Biochemist: How does a small helical binder meet a surface that mixes greasy side chains, exposed backbone and charges of both signs? That is the problem posed by this site on a Sel1 repeat family protein from a Pseudomonadota bacterium.

The target is: MKPNFSRPKNPSATYLVLSLLAMLSAPGASAEEPALDLFAPPAAEISAEEKKLAEAVDLLGSGDKAKQKRGFRQAKLLADSGLEGAQLKVSEAYLAGWGVPKDPAAAWGWYEKAAAQGSARALHLLSLRFRYGCGVKKDLVKAEDYLKRAKAYAKPEEVQAMETSAEGCGQFRKK

The starting minibinder, 66 residues long, is: GLSPRGRERERERRRRRRMLRILARRLIYLARKYDRLVASGNASDETLMEYIKMMLELIMMILALM

A model of the two together, with the target as the first chain:
């Protein structure tokens, strides 16, 4: 009789990653250093930041230069804090000149920051940049690498949209 | 205390912790997706290796921020 239900567990990538993160979350050597909680729920803090971003987006879309300046400042503070949605909006604001002088180099810098964090949308936008040569020399190898990375982070419904997207540089010249 | 230098260090700690949480959640998300691809039996070795590279990159960023 083989002990079938006693079979050793094969470690999954999820198990290994959760074990690593639990070890990194352990209390520090000093009682003065609080434990780093990498699993903390995103509850109230993220909701408050999303509300602040929504306000900034409304101000940026207002068509009023004074409100756009305030909206840009609010979005920039959130982007500096690492909020992906804010980083994407700051990129758009730099491309369009919403509340800040147009600065495509700054815009691409913010897309790169979001992409480094694993933003599927930023990775997809960078893939299109290199595919169509938008402010850079066309580079289909880089475009494909960015696209593969975007698809890895994306939800299934987003992947299909990425495969059917066929726009040139027009999405980077919004008004 | 609440000296200007102390306030700046506290803001930096908050930004670092936030970034670590974002990276950790994305690492877990990729790991779950990798496991589903392995279980499906339909993913190429090239695809699976690409996921491993991305997970390693996230791990390296997390370690660098700690």
């Amino acid at each position: 009789m083989k002990p079938n239900f006693s079979r050793p567990k094969n470690p999954s990538a999820t198990y290994l990653v959760l074990s690593l993160l639990a070890m990194l979350s352990a209390p520090g050597a000093s009682a003065e250093e609080p434990a780093l909680d990498l699993f903390a729920p995103p509850a109230a803090e993220i909701s408050a930041e999303e509300k602040k971003l929504a306000e900034a987006v409304d101000l940026l879309g207002s068509g009023d230069k004074a409100k756009q300046k305030r909206g840009f400042r609010q979005a920039k503070l959130l982007a500096d804090s690492g909020l992906e949605g804010a980083q994407l909006k700051v990129s758009e604001a730099y491309l369009a000149g919403w509340g800040v002088p147009k600065d495509p180099a700054a815009a691409w810098g913010w897309y790169e920051k979001a992409a480094a964090q694993g933003s599927a949308r930023a990775l997809h936008l960078l893939s299109l940049r290199f595919r169509y040569g938008c402010g850079v020399k066309k580079d289909l190898v880089k475009a494909e690498d960015y696209l593969k990375r975007a698809k890895a982070y994306a939800k299934p419904e987003e992947v299909q949209a990425m495969e059917t997207s066929a726009e040139g540089c027009g999405q980077f010249r919004k008004k | 205390g609440l000296s200007p230098r102390g306030r700046e260090r506290e803001r930096e700690r908050r930004r670092r912790r936030r970034m670590l949480r974002i990276l950790a959640r994305r690492l877990i998300y990729l790991a779950r997706k990798y496991d589903r691809l392995v279980a499906s039996g339909n993913a190429s070795d090239e695809t699976l290796m690409e996921y491993i590279k991305m997970m390693l990159e996230l791990i390296m960023m997390i370690l660098a921020l700690m």

Structural biologist: Every structure here, and every gain, loss or tie, is computed rather than measured. Each mutant carries changes to the binder and is compared with the working design, the best so far.

Biochemist: Take R18→S + R26→Y, in the first helix. R18 forms a salt bridge with target E49, and R26 with target E84. True or false: this pair would favor binding.

Structural biologist: False; it is predicted to disfavor binding. No reliable pose emerges. Losing the salt bridges is a plausible cause, but neither change can be blamed alone.

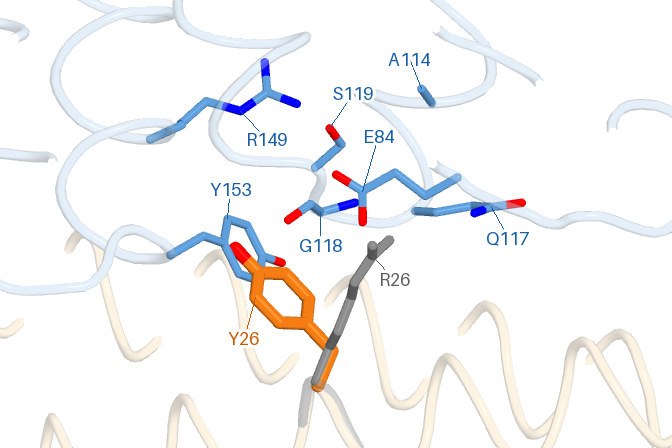
R26→Y laid onto the earlier design's pose near target E84, Q117 and Y153, with the old side chain gray, the new one orange and target residues blue. The close-ups each come from a single predicted structure, whose polar contacts are dashed; the text counts only contacts that most of the models share.

Biochemist: Nearby, binder L23 rests against target Q117. Does L23→S improve or worsen binding?

Structural biologist: Neither; the prediction looks neutral. Serine makes no lasting contact, and binder M61 leaves target A116, so these contacts seem to contribute little. The working design keeps leucine.

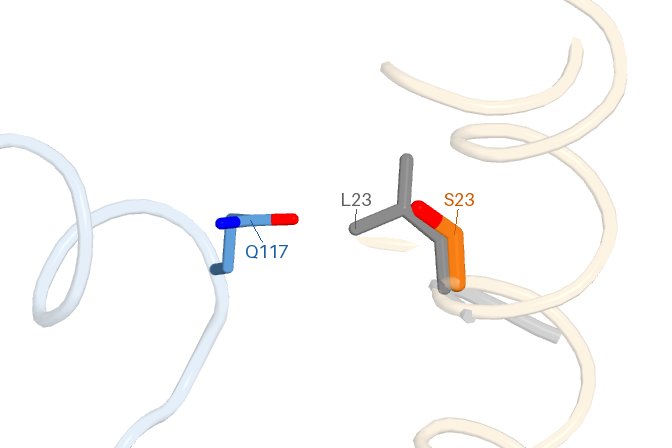
L23→S beside target Q117.

Biochemist: How would R17→K + A31→Q affect engagement? R17 has no steady partner, while A31 sits against target A13, T14 and V17.

Structural biologist: Predicted engagement weakens greatly, with no dependable pose. Lysine preserves the charge, so I suspect glutamine is too large for alanine's place, though the pair cannot prove it.

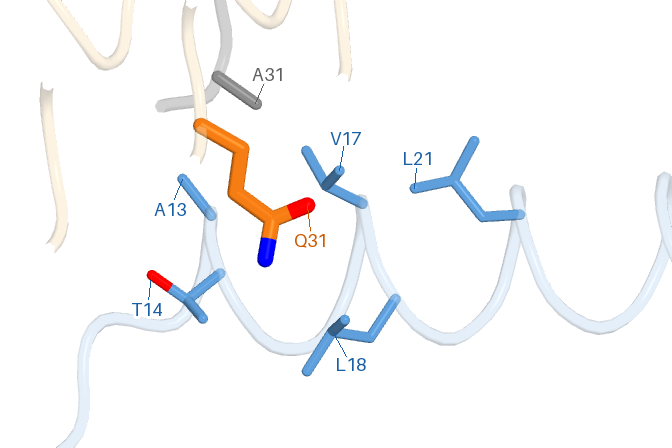
A31→Q among target A13, T14 and V17.

Biochemist: Binder I28 touches target L18 and L21, and E46, in the second helix, pairs with target K148. True or false: I28→F + E46→R would favor binding.

Structural biologist: False; modelled binding is far worse, and the binder's placement is uncertain. The rigid ring may crowd the leucines, while arginine puts positive charge opposite a lysine. Either could be responsible.

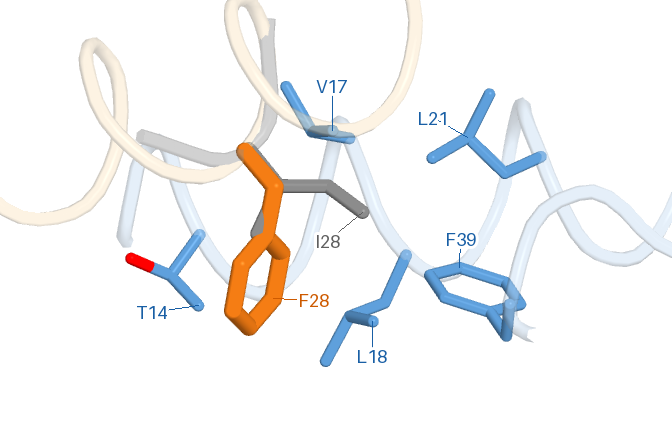
I28→F near target V17, L18 and L21.

Biochemist: Binder R32 lies against target T14, with a backbone hydrogen bond to it. Can you tell me whether R32→Q helps or hurts?

Structural biologist: It improves predicted binding and enters the working design. Glutamine keeps the same contacts. Elsewhere, binder M55 gains target A13 and binder R18 stops packing against target S81. The local contacts don't explain the gain.

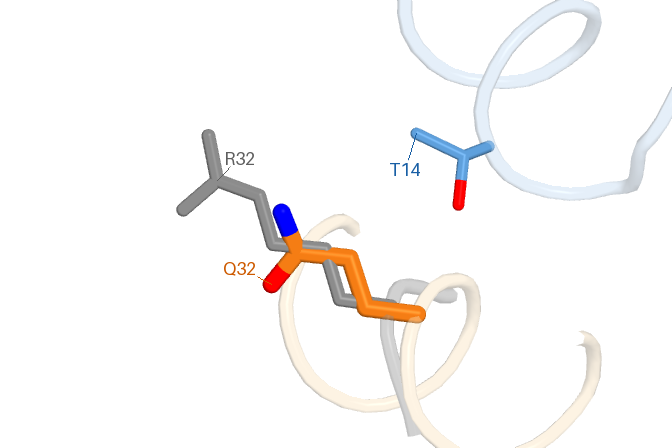
R32→Q beside target T14.

Biochemist: What would R18→A + Y51→W do to engagement? R18 now meets target I46, E49 and S81, and Y51, in the second helix, touches target A152.

Structural biologist: They are expected to weaken it. Tryptophan reaches target Y153 as well as A152, but alanine holds nothing, and binder M19 and L23 leave target Q117. Losing arginine's salt bridge and hydrogen bonds may outweigh the contacts gained.

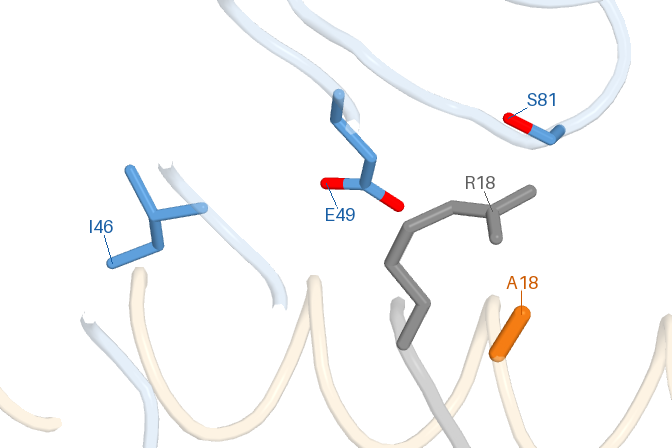
R18→A near target I46, E49 and S81.

Biochemist: Binder A31 and M55 both touch target A13, from different helices. True or false: A31→Y + M55→I would favor binding.

Structural biologist: False; the prediction strongly disfavors it and offers no trustworthy pose. As with glutamine, bulk at binder position 31 may keep the helix from seating, although the branched isoleucine could contribute.

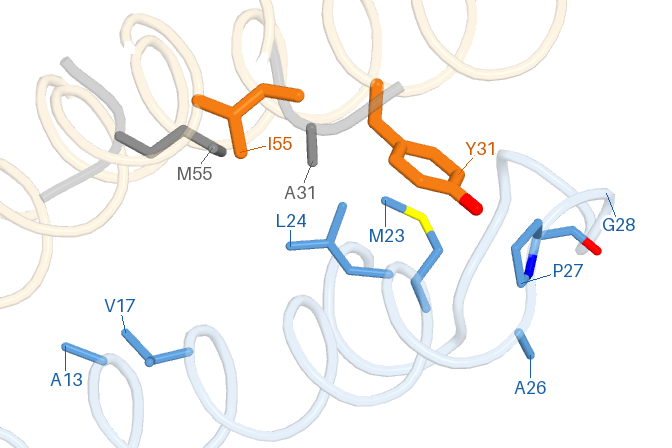
A31→Y + M55→I with target residues including A13 and V17.

Biochemist: Binder R17 now touches target L36 and hydrogen-bonds to the backbone of P34 and A35. Binder L30 covers target A152 and Y153. Is binding better or worse with R17→Y + L30→R?

Structural biologist: Far worse, as computed. Tyrosine still holds the target loop through E33, P34 and L36. The new arginine keeps target Y153 but loses A152, and binder Y29 also leaves Y153. A charge in a nonpolar contact is my likelier suspect.

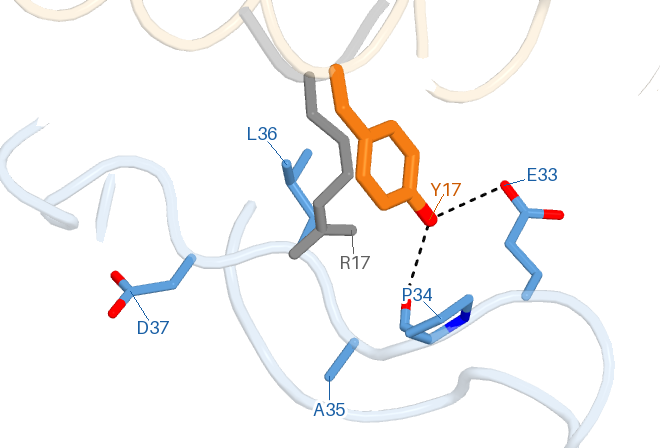
R17→Y along the target loop from E33 to D37.

Biochemist: Binder M19 touches target G82 and Q117, and Y51 rests on target A152. How would M19→Y + Y51→V alter engagement?

Structural biologist: Modelled engagement weakens. The new tyrosine keeps target Q117, but valine only grazes A152, and binder M55 and L58 lose target A13 and Y153, respectively. Valine may be too short to support the second helix's packing.

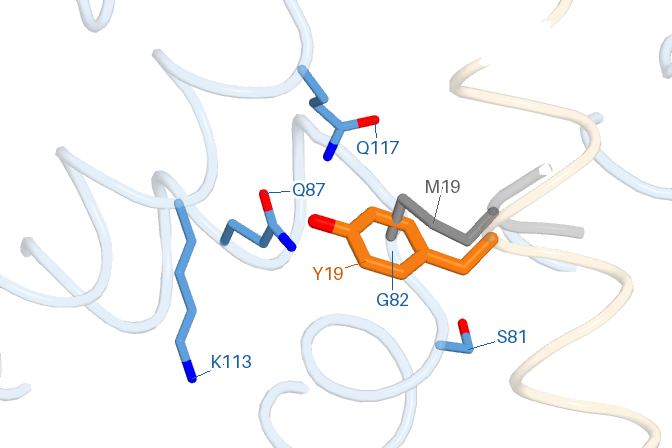
M19→Y near target S81, G82 and Q117.

Biochemist: Binder I22 currently has no stable partner, and A31 still faces target A13, T14 and V17. True or false: I22→S + A31→N would favor binding.

Structural biologist: False; predicted binding falls sharply, and no convincing arrangement appears. Even asparagine may be too big or too polar for alanine's spot, though serine could also make the helix less stable.

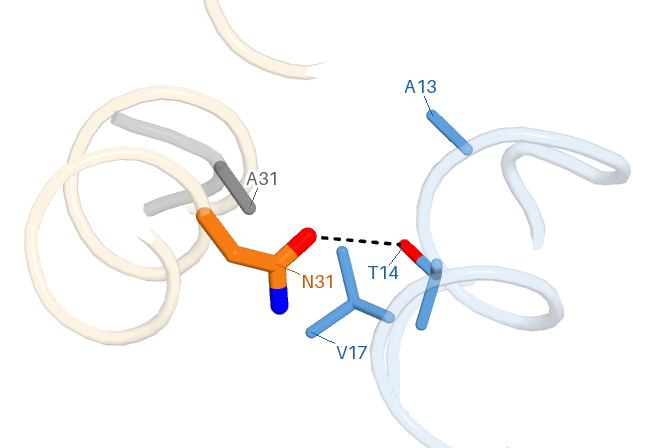
A31→N among target A13, T14 and V17.

Biochemist: Does A31→T + K33→I improve or worsen binding? A31 has those same neighbors, and K33 hydrogen-bonds to the backbone of target K151, A152 and A154.

Structural biologist: It greatly worsens predicted binding. Threonine keeps alanine's contacts and adds a hydrogen bond to target T14, while isoleucine merely brushes target A152. Lysine's amine suits the exposed carbonyls at a helix end, and a hydrocarbon cannot replace it. That loss may dominate, though threonine could carry its own cost.

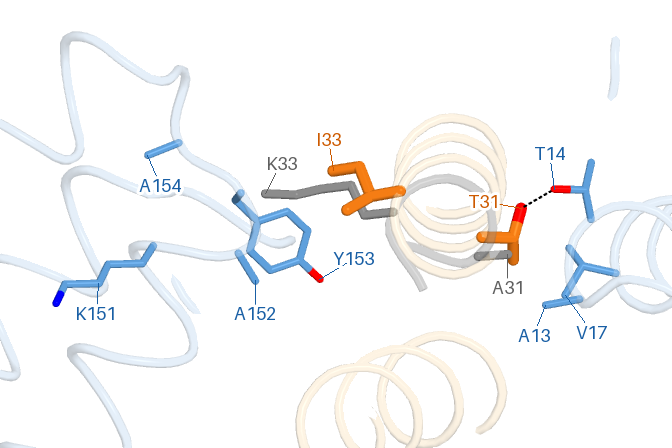
A31→T + K33→I with target A13, T14, V17 and K151 through A154.

Biochemist: Binder A24 sits on target L21. How would engagement respond to A24→L?

Structural biologist: It is predicted to weaken greatly. Leucine meets target L24 and L38 instead, while binder R17 loses target L36 and binder R21 loses target D37 and A40. The added bulk seems to disturb the fit against that loop, even though its new neighbors are hydrophobic.

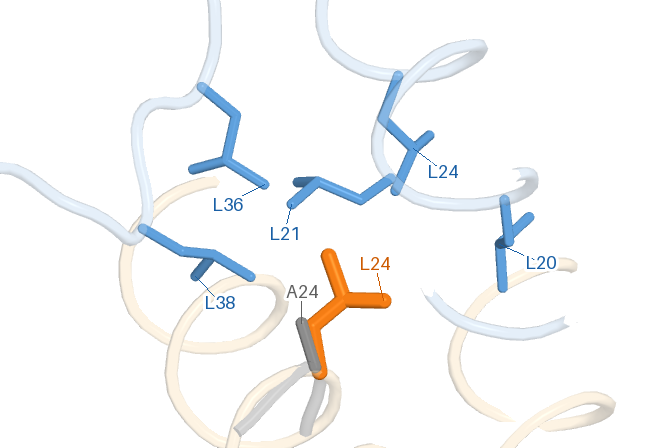
A24→L among target L21, L24, L36 and L38.

Biochemist: Binder R25 lies along target P41 and P42. True or false: R25→L would favor binding.

Structural biologist: False; computed binding declines. Leucine finds no steady partner, and binder R21 again loses target D37 and A40. Arginine's reach probably helps keep this loop alongside the binder.

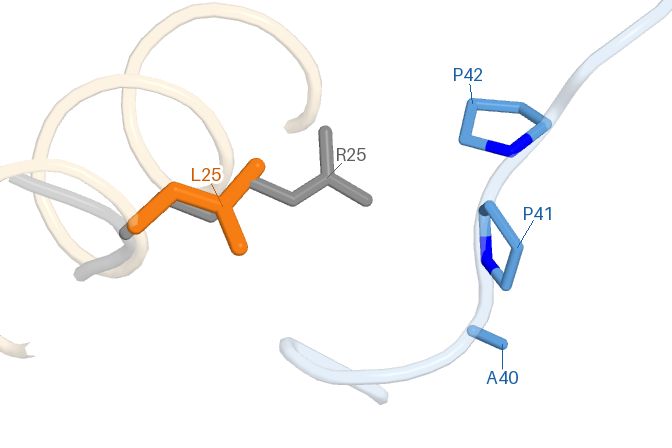
R25→L near target A40, P41 and P42.

Biochemist: Binder R26 pairs with target E84 and touches Q117, G118 and Y153, while binder E46 pairs with target K148. Would R26→H + E46→Y help or harm binding?

Structural biologist: The predicted harm is large. Histidine keeps a hydrogen bond to the backbone of target Q117, and tyrosine hydrogen-bonds to K148, but the original salt bridges are gone. Neutral hydrogen bonds seem a poor substitute, though I cannot divide the blame.

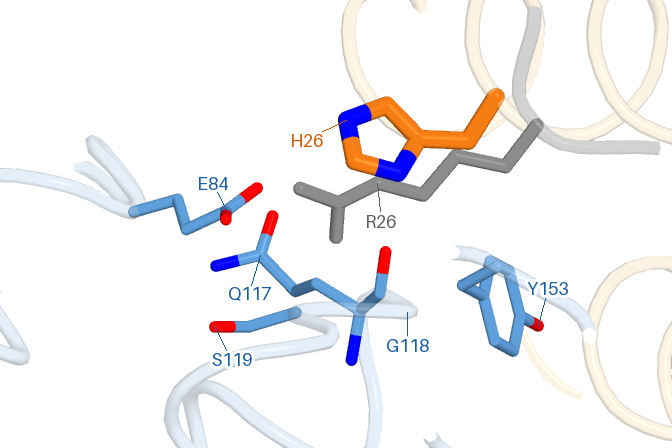
R26→H near target E84, Q117, G118 and Y153.

Biochemist: How would R17→N + I62→M affect engagement? R17 holds the target loop at P34, A35 and L36, and I62, in the second helix, hardly reaches target L21 and L24.

Structural biologist: Predicted engagement strengthens, and both changes join the working design. Asparagine keeps target L36 without the backbone hydrogen bonds, while methionine settles against target L21 and L38. Its longer, flexible chain plausibly fills a gap, but its effect isn't isolated.

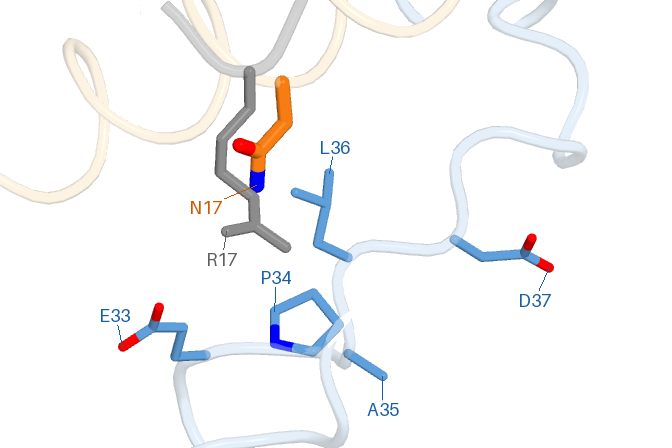
R17→N along the target loop from E33 to D37.

Biochemist: Binder I22 still lacks a steady contact, and binder E50 sits near the like charge of target D145. True or false: I22→K + E50→S would favor binding.

Structural biologist: True, in the prediction, and both are carried forward. Lysine forms a salt bridge with target E84 and a hydrogen bond to Q117. Serine only skims target R149 but removes a likely repulsion. Either change, or both, could supply the gain.

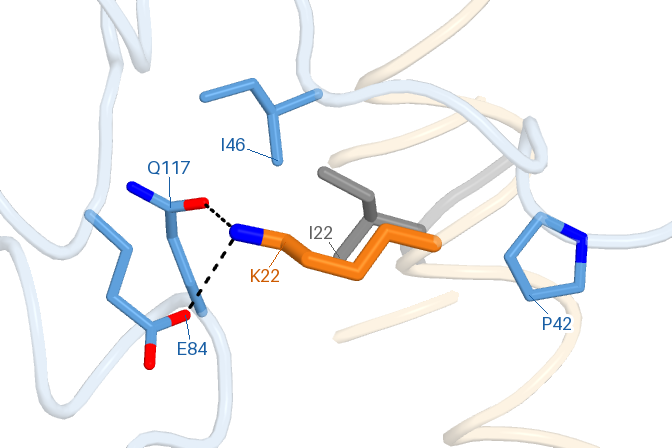
I22→K near target E84 and Q117.

Biochemist: Which design comes out best overall?

Structural biologist: The one carrying R17→N + I22→K + R32→Q + E50→S + I62→M. Its predicted binding is far better than the start's, and its interface is modelled with confidence.

Its sequence is: GLSPRGRERERERRRRNRMLRKLARRLIYLAQKYDRLVASGNASDETLMSYIKMMLELIMMMLALM

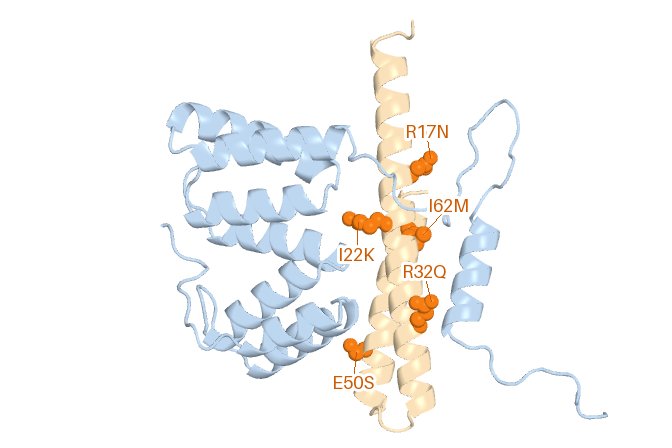
The whole final complex, with the target pale blue, the binder pale orange and side chains that differ from the start as orange spheres.

Biochemist: So what does this target want from a binder?

Structural biologist: The predictions favor a closely fitted nonpolar face with polar anchors around it, although paired changes leave many individual roles inferred. Against the target helix spanning A13 to L24, they favor small alanines at binder positions 24 and 31, isoleucine at 28, glutamine at 32 and flexible methionine at 62. Binder L30 and Y51 supply hydrophobic cover around target A152.

For anchors, they favor positive side chains at binder position 18, facing target E49, and at 22 and 26, facing target E84. Binder E46 answers target K148, binder K33 donates hydrogen bonds to the target backbone, and the long binder R25 reaches the target's proline-containing loop. Small neutral residues suit binder positions 17 and 50, while 23 tolerates serine.

They disfavor added bulk at binder positions 24 and 31, charge at 30, shorter side chains at 25 and 51, and trading the charged anchors for neutral or oppositely charged residues.